Scientist: An isoleucine in a loop of RimM, a ribosome maturation factor from Bacteroidales, offers a hydrophobic foothold beside a strand. We have an 83-residue minibinder aimed there.

The target sequence is MIKPQEVIKIGKVTKTHGVSGELSCIFINDIFGDDDAPYLVADIDGIFVPFFIEEYRFKSDVTALIKFEDIDDTDSAKLLLGRELYFPVKYITDSEPLNYGEGILGYKIYSAEKLIGTIEGVDDSTANVLFSVITESGEELLIPAVDDFVETIDDEKKEILMNLPEGLLDI

The starting binder is MSERTRRLMEELRRKLGIEDDIELVLVVDFVREVMEEIPNASEEEIEEEARKIAKEYVENGGSLSEEEYFMIIKEATKLMKAQ

Backbone model:
Amino acid sequence: MIKPQEVIKIGKVTKTHGVSGELSCIFINDIFGDDDAPYLVADIDGIFVPFFIEEYRFKSDVTALIKFEDIDDTDSAKLLLGRELYFPVKYITDSEPLNYGEGILGYKIYSAEKLIGTIEGVDDSTANVLFSVITESGEELLIPAVDDFVETIDDEKKEILMNLPEGLLDI
Amino acid sequence: MSERTRRLMEELRRKLGIEDDIELVLVVDFVREVMEEIPNASEEEIEEEARKIAKEYVENGGSLSEEEYFMIIKEATKLMKAQ
């Protein structure tokens, strides 16, 4: 099913809105507003479950009203109350693709002067290329290979300094 | 997310020790609401609104207890009004 490395935390469902299933949600980053995905993912008791978006509108720079498919009344909307929301990383595409060489495996990624991990794989099966980054603890992070996340690339040291969104590092 | 919101999150993280980003955004959203609705509020008015909002967040699936929300909201609002 959906694996933790395939999603990035973006927010939380905070309350129901109206009687037709709309939910008020808060967000910790701009990923949802900057990128389009057909669904968001909720953490339901440790299981990542997709919910397809019918429509949404922003209420502020950190809140939106979202209507999900098959969530059509207050009772079904209440099942999502308090759940953390995640965005599938494969749909993060609002920036230009990173121009990287074939020898990128083994590069170390740093963010905020902290070592995040080492690139051990590249998933280029779609136009939305992902780096498979293995942390020192052995966990896998899927990091979109997009220019907007990159501050510098040092090919001599095999290091990449990135500005990663907050939700990516907290999974 | 506006630069003002990001600065507020970082200030609250630093001064109140809140490390979870979801909780930071919840607090920022609440402080903004209080400052817009009762801009020259007395300490008693801030406490009354904080208790009301803390109950609402818990009823709507908030992750902290009502007392925890209340104390955080109260301190954050006082901190921001002192500036």
């Amino acid at each position: 099913m959906i694996k933790p490395q395939e999603v990035i935390k973006i927010g939380k469902v905070t309350k129901t809105h109206g009687v037709s299933g709309e939910l008020s949600c808060i967000f910790i980053n701009d990923i949802f507003g900057d990128d389009d995905a057909p669904y968001l993912v909720a953490d339901i008791d440790g299981i990542f479950v997709p919910f397809f978006i019918e429509e949404y509108r922003f209420k502020s720079d950190v809140t939106a009203l979202i209507k999900f498919e098959d969530i059509d009344d207050t009772d079904s909307a209440k099942l999502l109350l308090g759940r953390e929301l995640y965005f599938p990383v494969k749909y993060i595409t609002d920036s230009e693709p990173l121009n990287y060489g074939e020898g990128i495996l083994g590069y170390k990624i740093y963010s905020a002067e902290k070592l995040i991990g080492t690139i051990e794989g590249v998933d280029d099966s779609t136009a939305n290329v992902l780096f498979s980054v293995i942390t020192e603890s052995g966990e896998e992070l899927l990091i979109p290979a997009v220019d907007d996340f990159v501050e510098t690339i040092d090919d001599e040291k095999k290091e990449i300094l990135m500005n990663l969104p907050e939700g990516l590092l907290d999974i | 997310m506006s630069e003002r919101t990001r600065r507020l999150m970082e200030e609250l993280r630093r001064k109140l020790g809140i490390e979870d980003d979801i909780e930071l955004v919840l607090v920022v959203d609440f402080v903004r609401e209080v400052m817009e609705e009762i801009p020259n509020a007395s300490e008693e008015e801030i406490e009354e609104e904080a208790r009301k909002i803390a109950k609402e967040y818990v009823e709507n699936g908030g992750s902290l207890s009502e007392e925890e929300y209340f104390m955080i909201i109260k301190e954050a609002t006082k901190l921001m009004k002192a500036q």

Colleague: That isoleucine is target I28. The binder's second helix lies against it and target I26, while the binder's N-terminus meets target D30, D61 and V62. All structures and binding outcomes here are computed, with nothing measured in a lab.

Scientist: Which way does binding move with E to R at position 23, in the binder's second helix?

Colleague: It is predicted to deteriorate. Neither side chain keeps a steady hold on the target, and binder Y57 even gains contact with target T14, so the contacts don't explain the loss. The starting design remains the running best.

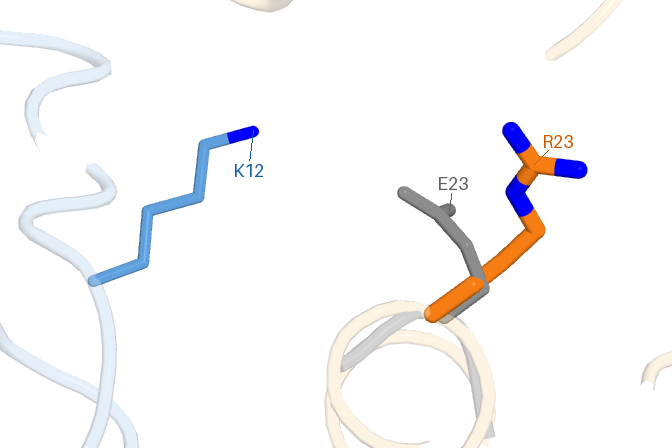
E to R at position 23 near target K12, with the old side chain gray, the new one orange and target residues blue. Each close-up shows one of several predicted models, with close polar atoms joined by dashes; only those that persist from model to model count as bonds in the text.

Scientist: After D to R at position 21, in the same helix, does the binder attach better?

Colleague: No, about as before in the prediction, so D stays. Aspartate touches target I28 but sits near the like charges of target E166 and D170. Arginine removes that pairing, hydrogen-bonds to the I28 backbone and reaches target E151, yet this appealing chemistry brings no net gain.

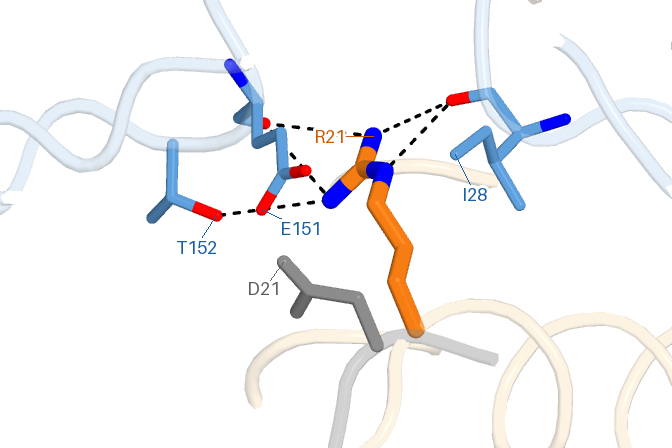
D to R at position 21, with the old binder laid onto the new pose, beside target I28, E151 and T152.

Scientist: Does V to I at position 25, also in that helix, make a better binder?

Colleague: No, a worse one by the prediction. Both residues rest against target I26, I28 and V62, while contacts elsewhere shift, with target K15 trading binder E56 for E33. Perhaps the extra carbon nudges the helix off a snug fit.

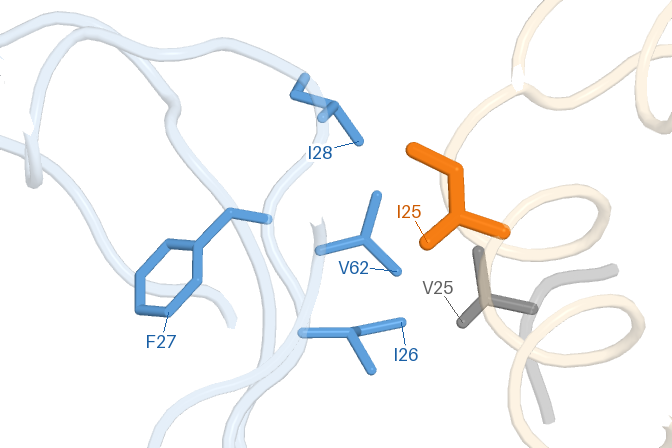
V to I at position 25 among target I26, F27, I28 and V62.

Scientist: Is M to I at position 1, in the binder's opening loop, an improvement?

Colleague: No, a predicted regression. Isoleucine keeps methionine's contacts with target I28 and V62 and its backbone hydrogen bond to target D30, and adds target N29. Binder E56 loses its salt bridge to target K15. A stiffer, branched side chain may settle less comfortably here.

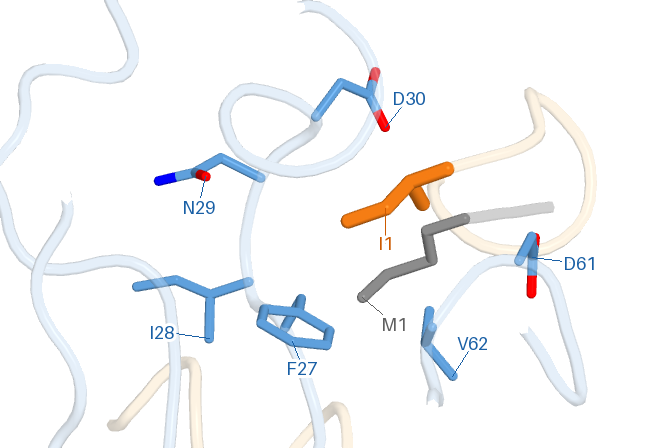
M to I at position 1 near target I28, N29, D30 and V62.

Scientist: What direction does binding take with T to L at position 5, in the first helix?

Colleague: Downward, as modelled. Threonine's hydroxyl hydrogen-bonds to target D61, whereas leucine only grazes D61 and target V62. Binder S2 also loses its backbone bond to D61, so threonine probably supports a small polar network.

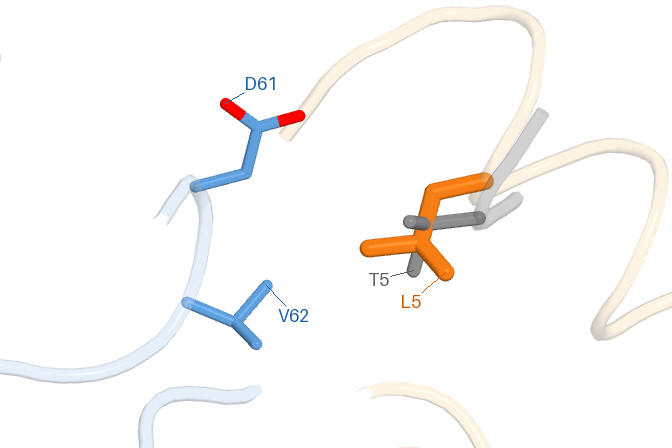
T to L at position 5 beside target D61 and V62.

Scientist: Does the binder attach better after V to F at position 25?

Colleague: No, it is predicted to attach far less well. Valine nestles against target I26, I28 and V62, but the phenylalanine variant has no reliable placement, so its contacts are uncertain. Together with isoleucine, it suggests there is little spare room.

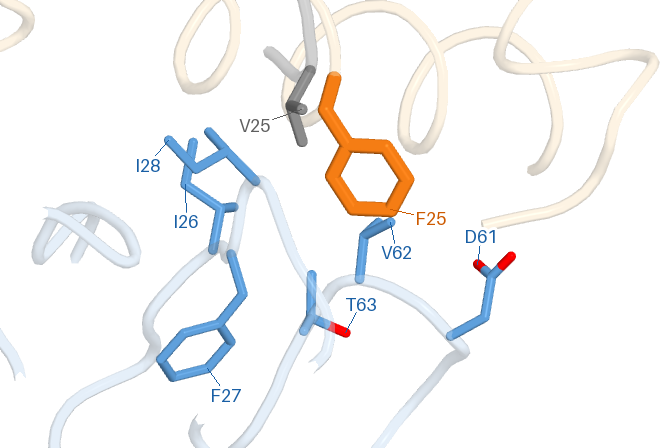
V to F at position 25, with the variant laid onto the earlier design's pose, near target I26, I28 and V62.

Scientist: Does M to A at position 1 give a better binder?

Colleague: No, the predicted binder is worse. Alanine merely brushes target D61, giving up the contacts with target I28 and V62 and the backbone bond to target D30. Methionine's reach probably helps hold this end in place.

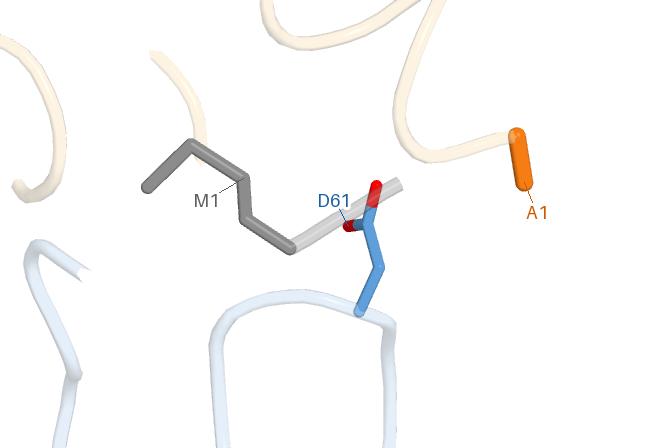
M to A at position 1, with the old binder laid onto the new pose, near target D61.

Scientist: Does D to F at position 29, in the second helix, represent an improvement?

Colleague: No, a large predicted regression. Aspartate lightly touches target V62 and T63, and with phenylalanine the binder's position becomes uncertain. The ring may be too bulky for that gap. We still have the starting design as the running best.

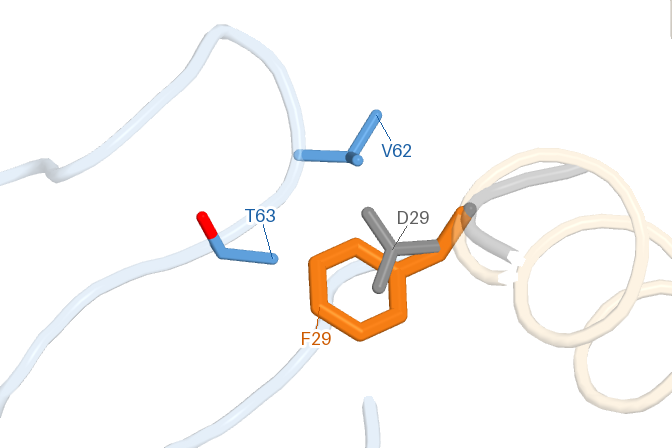
D to F at position 29 beside target V62 and T63.

Scientist: Which way does R to N at position 32, further along that helix, move binding?

Colleague: Predicted binding improves, and this variant becomes the running best. Arginine only skims target S60, and asparagine makes no lasting contact. However, binder V25 gains target F27, and binder D29 now rests on target I26 and hydrogen-bonds to target T63. The shorter side chain may let the helix settle. The salt bridge from binder E56 to target K15 disappears here too, so it seems dispensable.

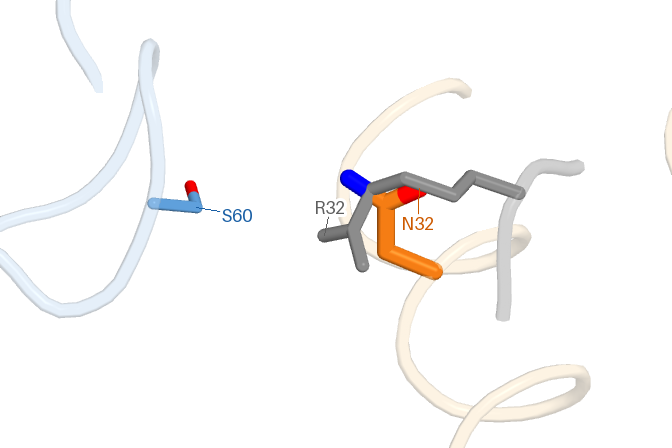
R to N at position 32 near target S60.

Scientist: With that kept, does the binder attach better after S to E at position 63, in a loop?

Colleague: Yes, it is predicted to attach better, and the change joins the running best. Neither serine nor glutamate touches the target consistently, so the contacts offer no explanation.

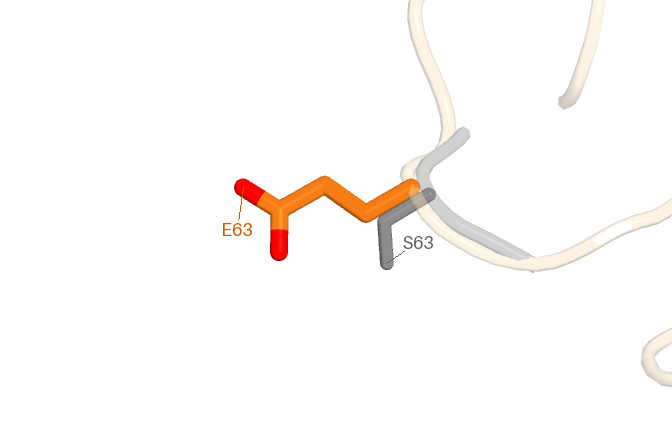
S to E at position 63, with no target residue close enough to be drawn.

Scientist: Does L to F at position 8, in the first helix, make this a better binder?

Colleague: Yes, in the prediction it does, and we carry it forward. Neither residue has a steady target contact, but binder Y57 gains a hydrogen bond to target K12, and binder N60 bonds to the backbone of target T14 and touches target L81. Binder D21 is no longer close to target E166, while binder R6 loses a salt bridge to target D30. The ring may act indirectly, by adjusting how the binder's helices fit together.

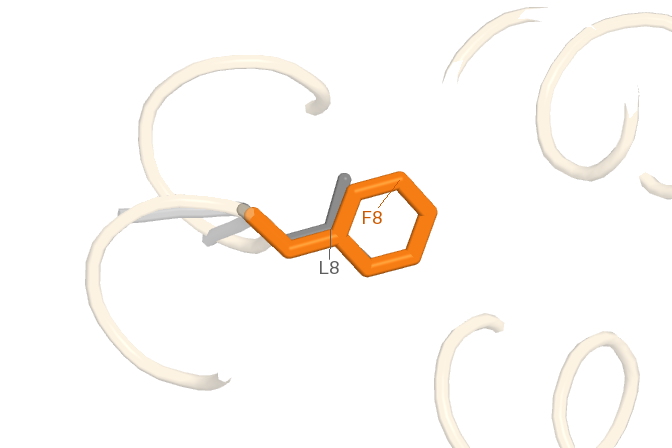
L to F at position 8, with no target residue close enough to be drawn.

Scientist: Is L to R at position 26, in the second helix, an improvement?

Colleague: No, a large regression is predicted. Both side chains lie against target I26, but arginine brings a positive charge close to target K12. Binder Y57 loses its hold on target K12 and T14, and binder N60 loses its bond to T14. Repulsion plausibly unsettles this whole edge, so leucine stays.

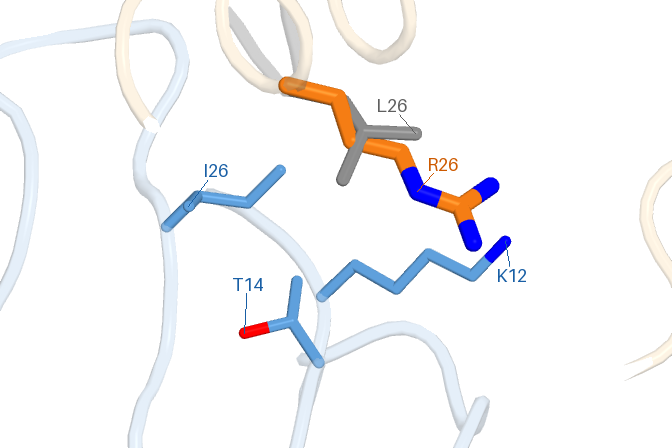
L to R at position 26 near target K12, T14 and I26.

Scientist: Does binding move either way with R to E at position 6, in the first helix?

Colleague: No shift is predicted, and R stays. Arginine now has only glancing contact with target D30 and E166, and glutamate has no steady partner. Tolerance of a charge reversal suggests this position contributes little.

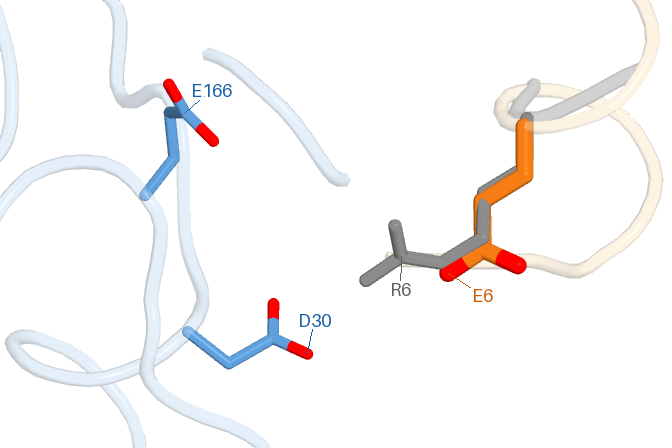
R to E at position 6 near target D30 and E166.

Scientist: After N to F at position 60, in the third helix, does it attach better?

Colleague: No, about as before by the prediction, so the running best stands. Phenylalanine keeps the contact with target L81 and swaps the bond to target T14's backbone for contact with target K15. Binder I22 also loses target K9, and binder Y57 its bond to target K12. The ring's broader surface may offset those losses.

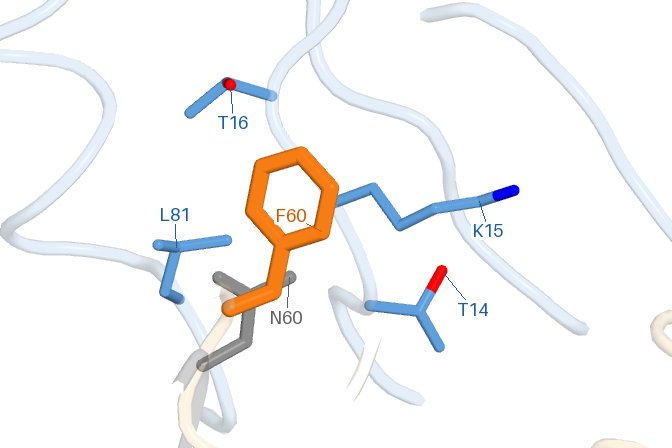
N to F at position 60 beside target T14, K15 and L81.

Scientist: Does N to V at position 60 make a better binder?

Colleague: No, a worse one is expected. Valine touches target L81 but has neither asparagine's bond to target T14 nor phenylalanine's reach to target K15. Binder Y57 slips off T14 as well. Touching L81 alone seems insufficient, and we keep N.

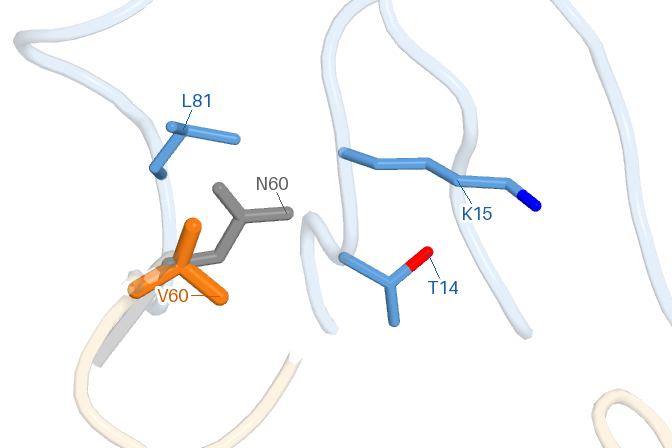
N to V at position 60 beside target T14, K15 and L81.

Scientist: Does M to W at position 1 represent an improvement?

Colleague: No, a large predicted regression. Tryptophan preserves the backbone bond to target D30 and the contact with target V62, and adds target I28 and D61. The contacts alone don't explain the drop, though alanine, isoleucine and tryptophan together suggest a preference for a long, slim, flexible side chain.

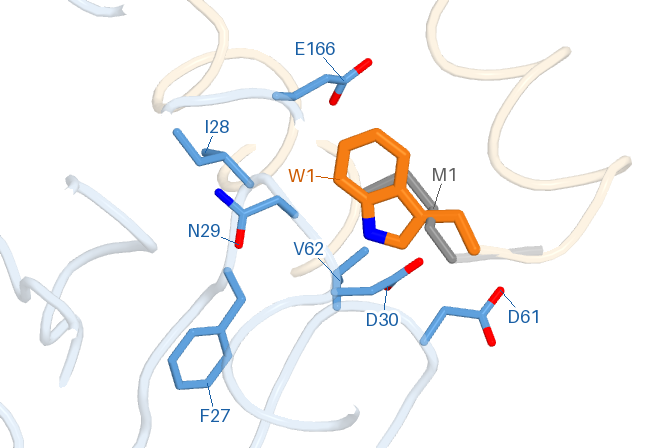
M to W at position 1 near target I28, D30, D61 and V62.

Scientist: Which design is best overall?

Colleague: The one combining R to N at position 32, S to E at position 63 and L to F at position 8. It is predicted to bind far better than the start, with a confidently modelled interface.

Its sequence is MSERTRRFMEELRRKLGIEDDIELVLVVDFVNEVMEEIPNASEEEIEEEARKIAKEYVENGGELSEEEYFMIIKEATKLMKAQ

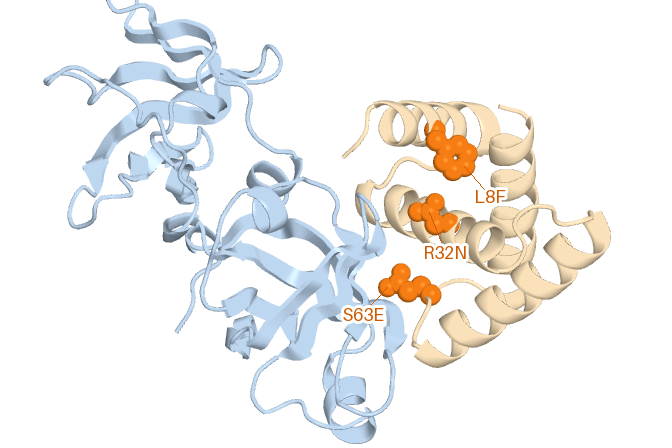
The whole final complex, with the target pale blue, the binder pale orange and side chains that differ from the start as orange spheres.

Scientist: So what does this target want from a binder?

Colleague: The predictions favor a close hydrophobic fit over target I26, F27, I28 and V62, supplied by binder I22, V25, L26 and V28, with small valine at 25 and flexible methionine at 1. Around it they favor polar partners: binder S2 and T5 for target D61, D29 for target T63, E33 for target K15, Y57 for target K12, and N60 for the backbone of target T14, although phenylalanine also serves at 60.

They also favor binder F8, N32 and E63, none of which holds the target directly. They argue against extra bulk at binder positions 1, 25 and 29, shrinking position 1, losing the hydroxyl at 5, valine at 60, and arginine at 23 or 26, near target K12.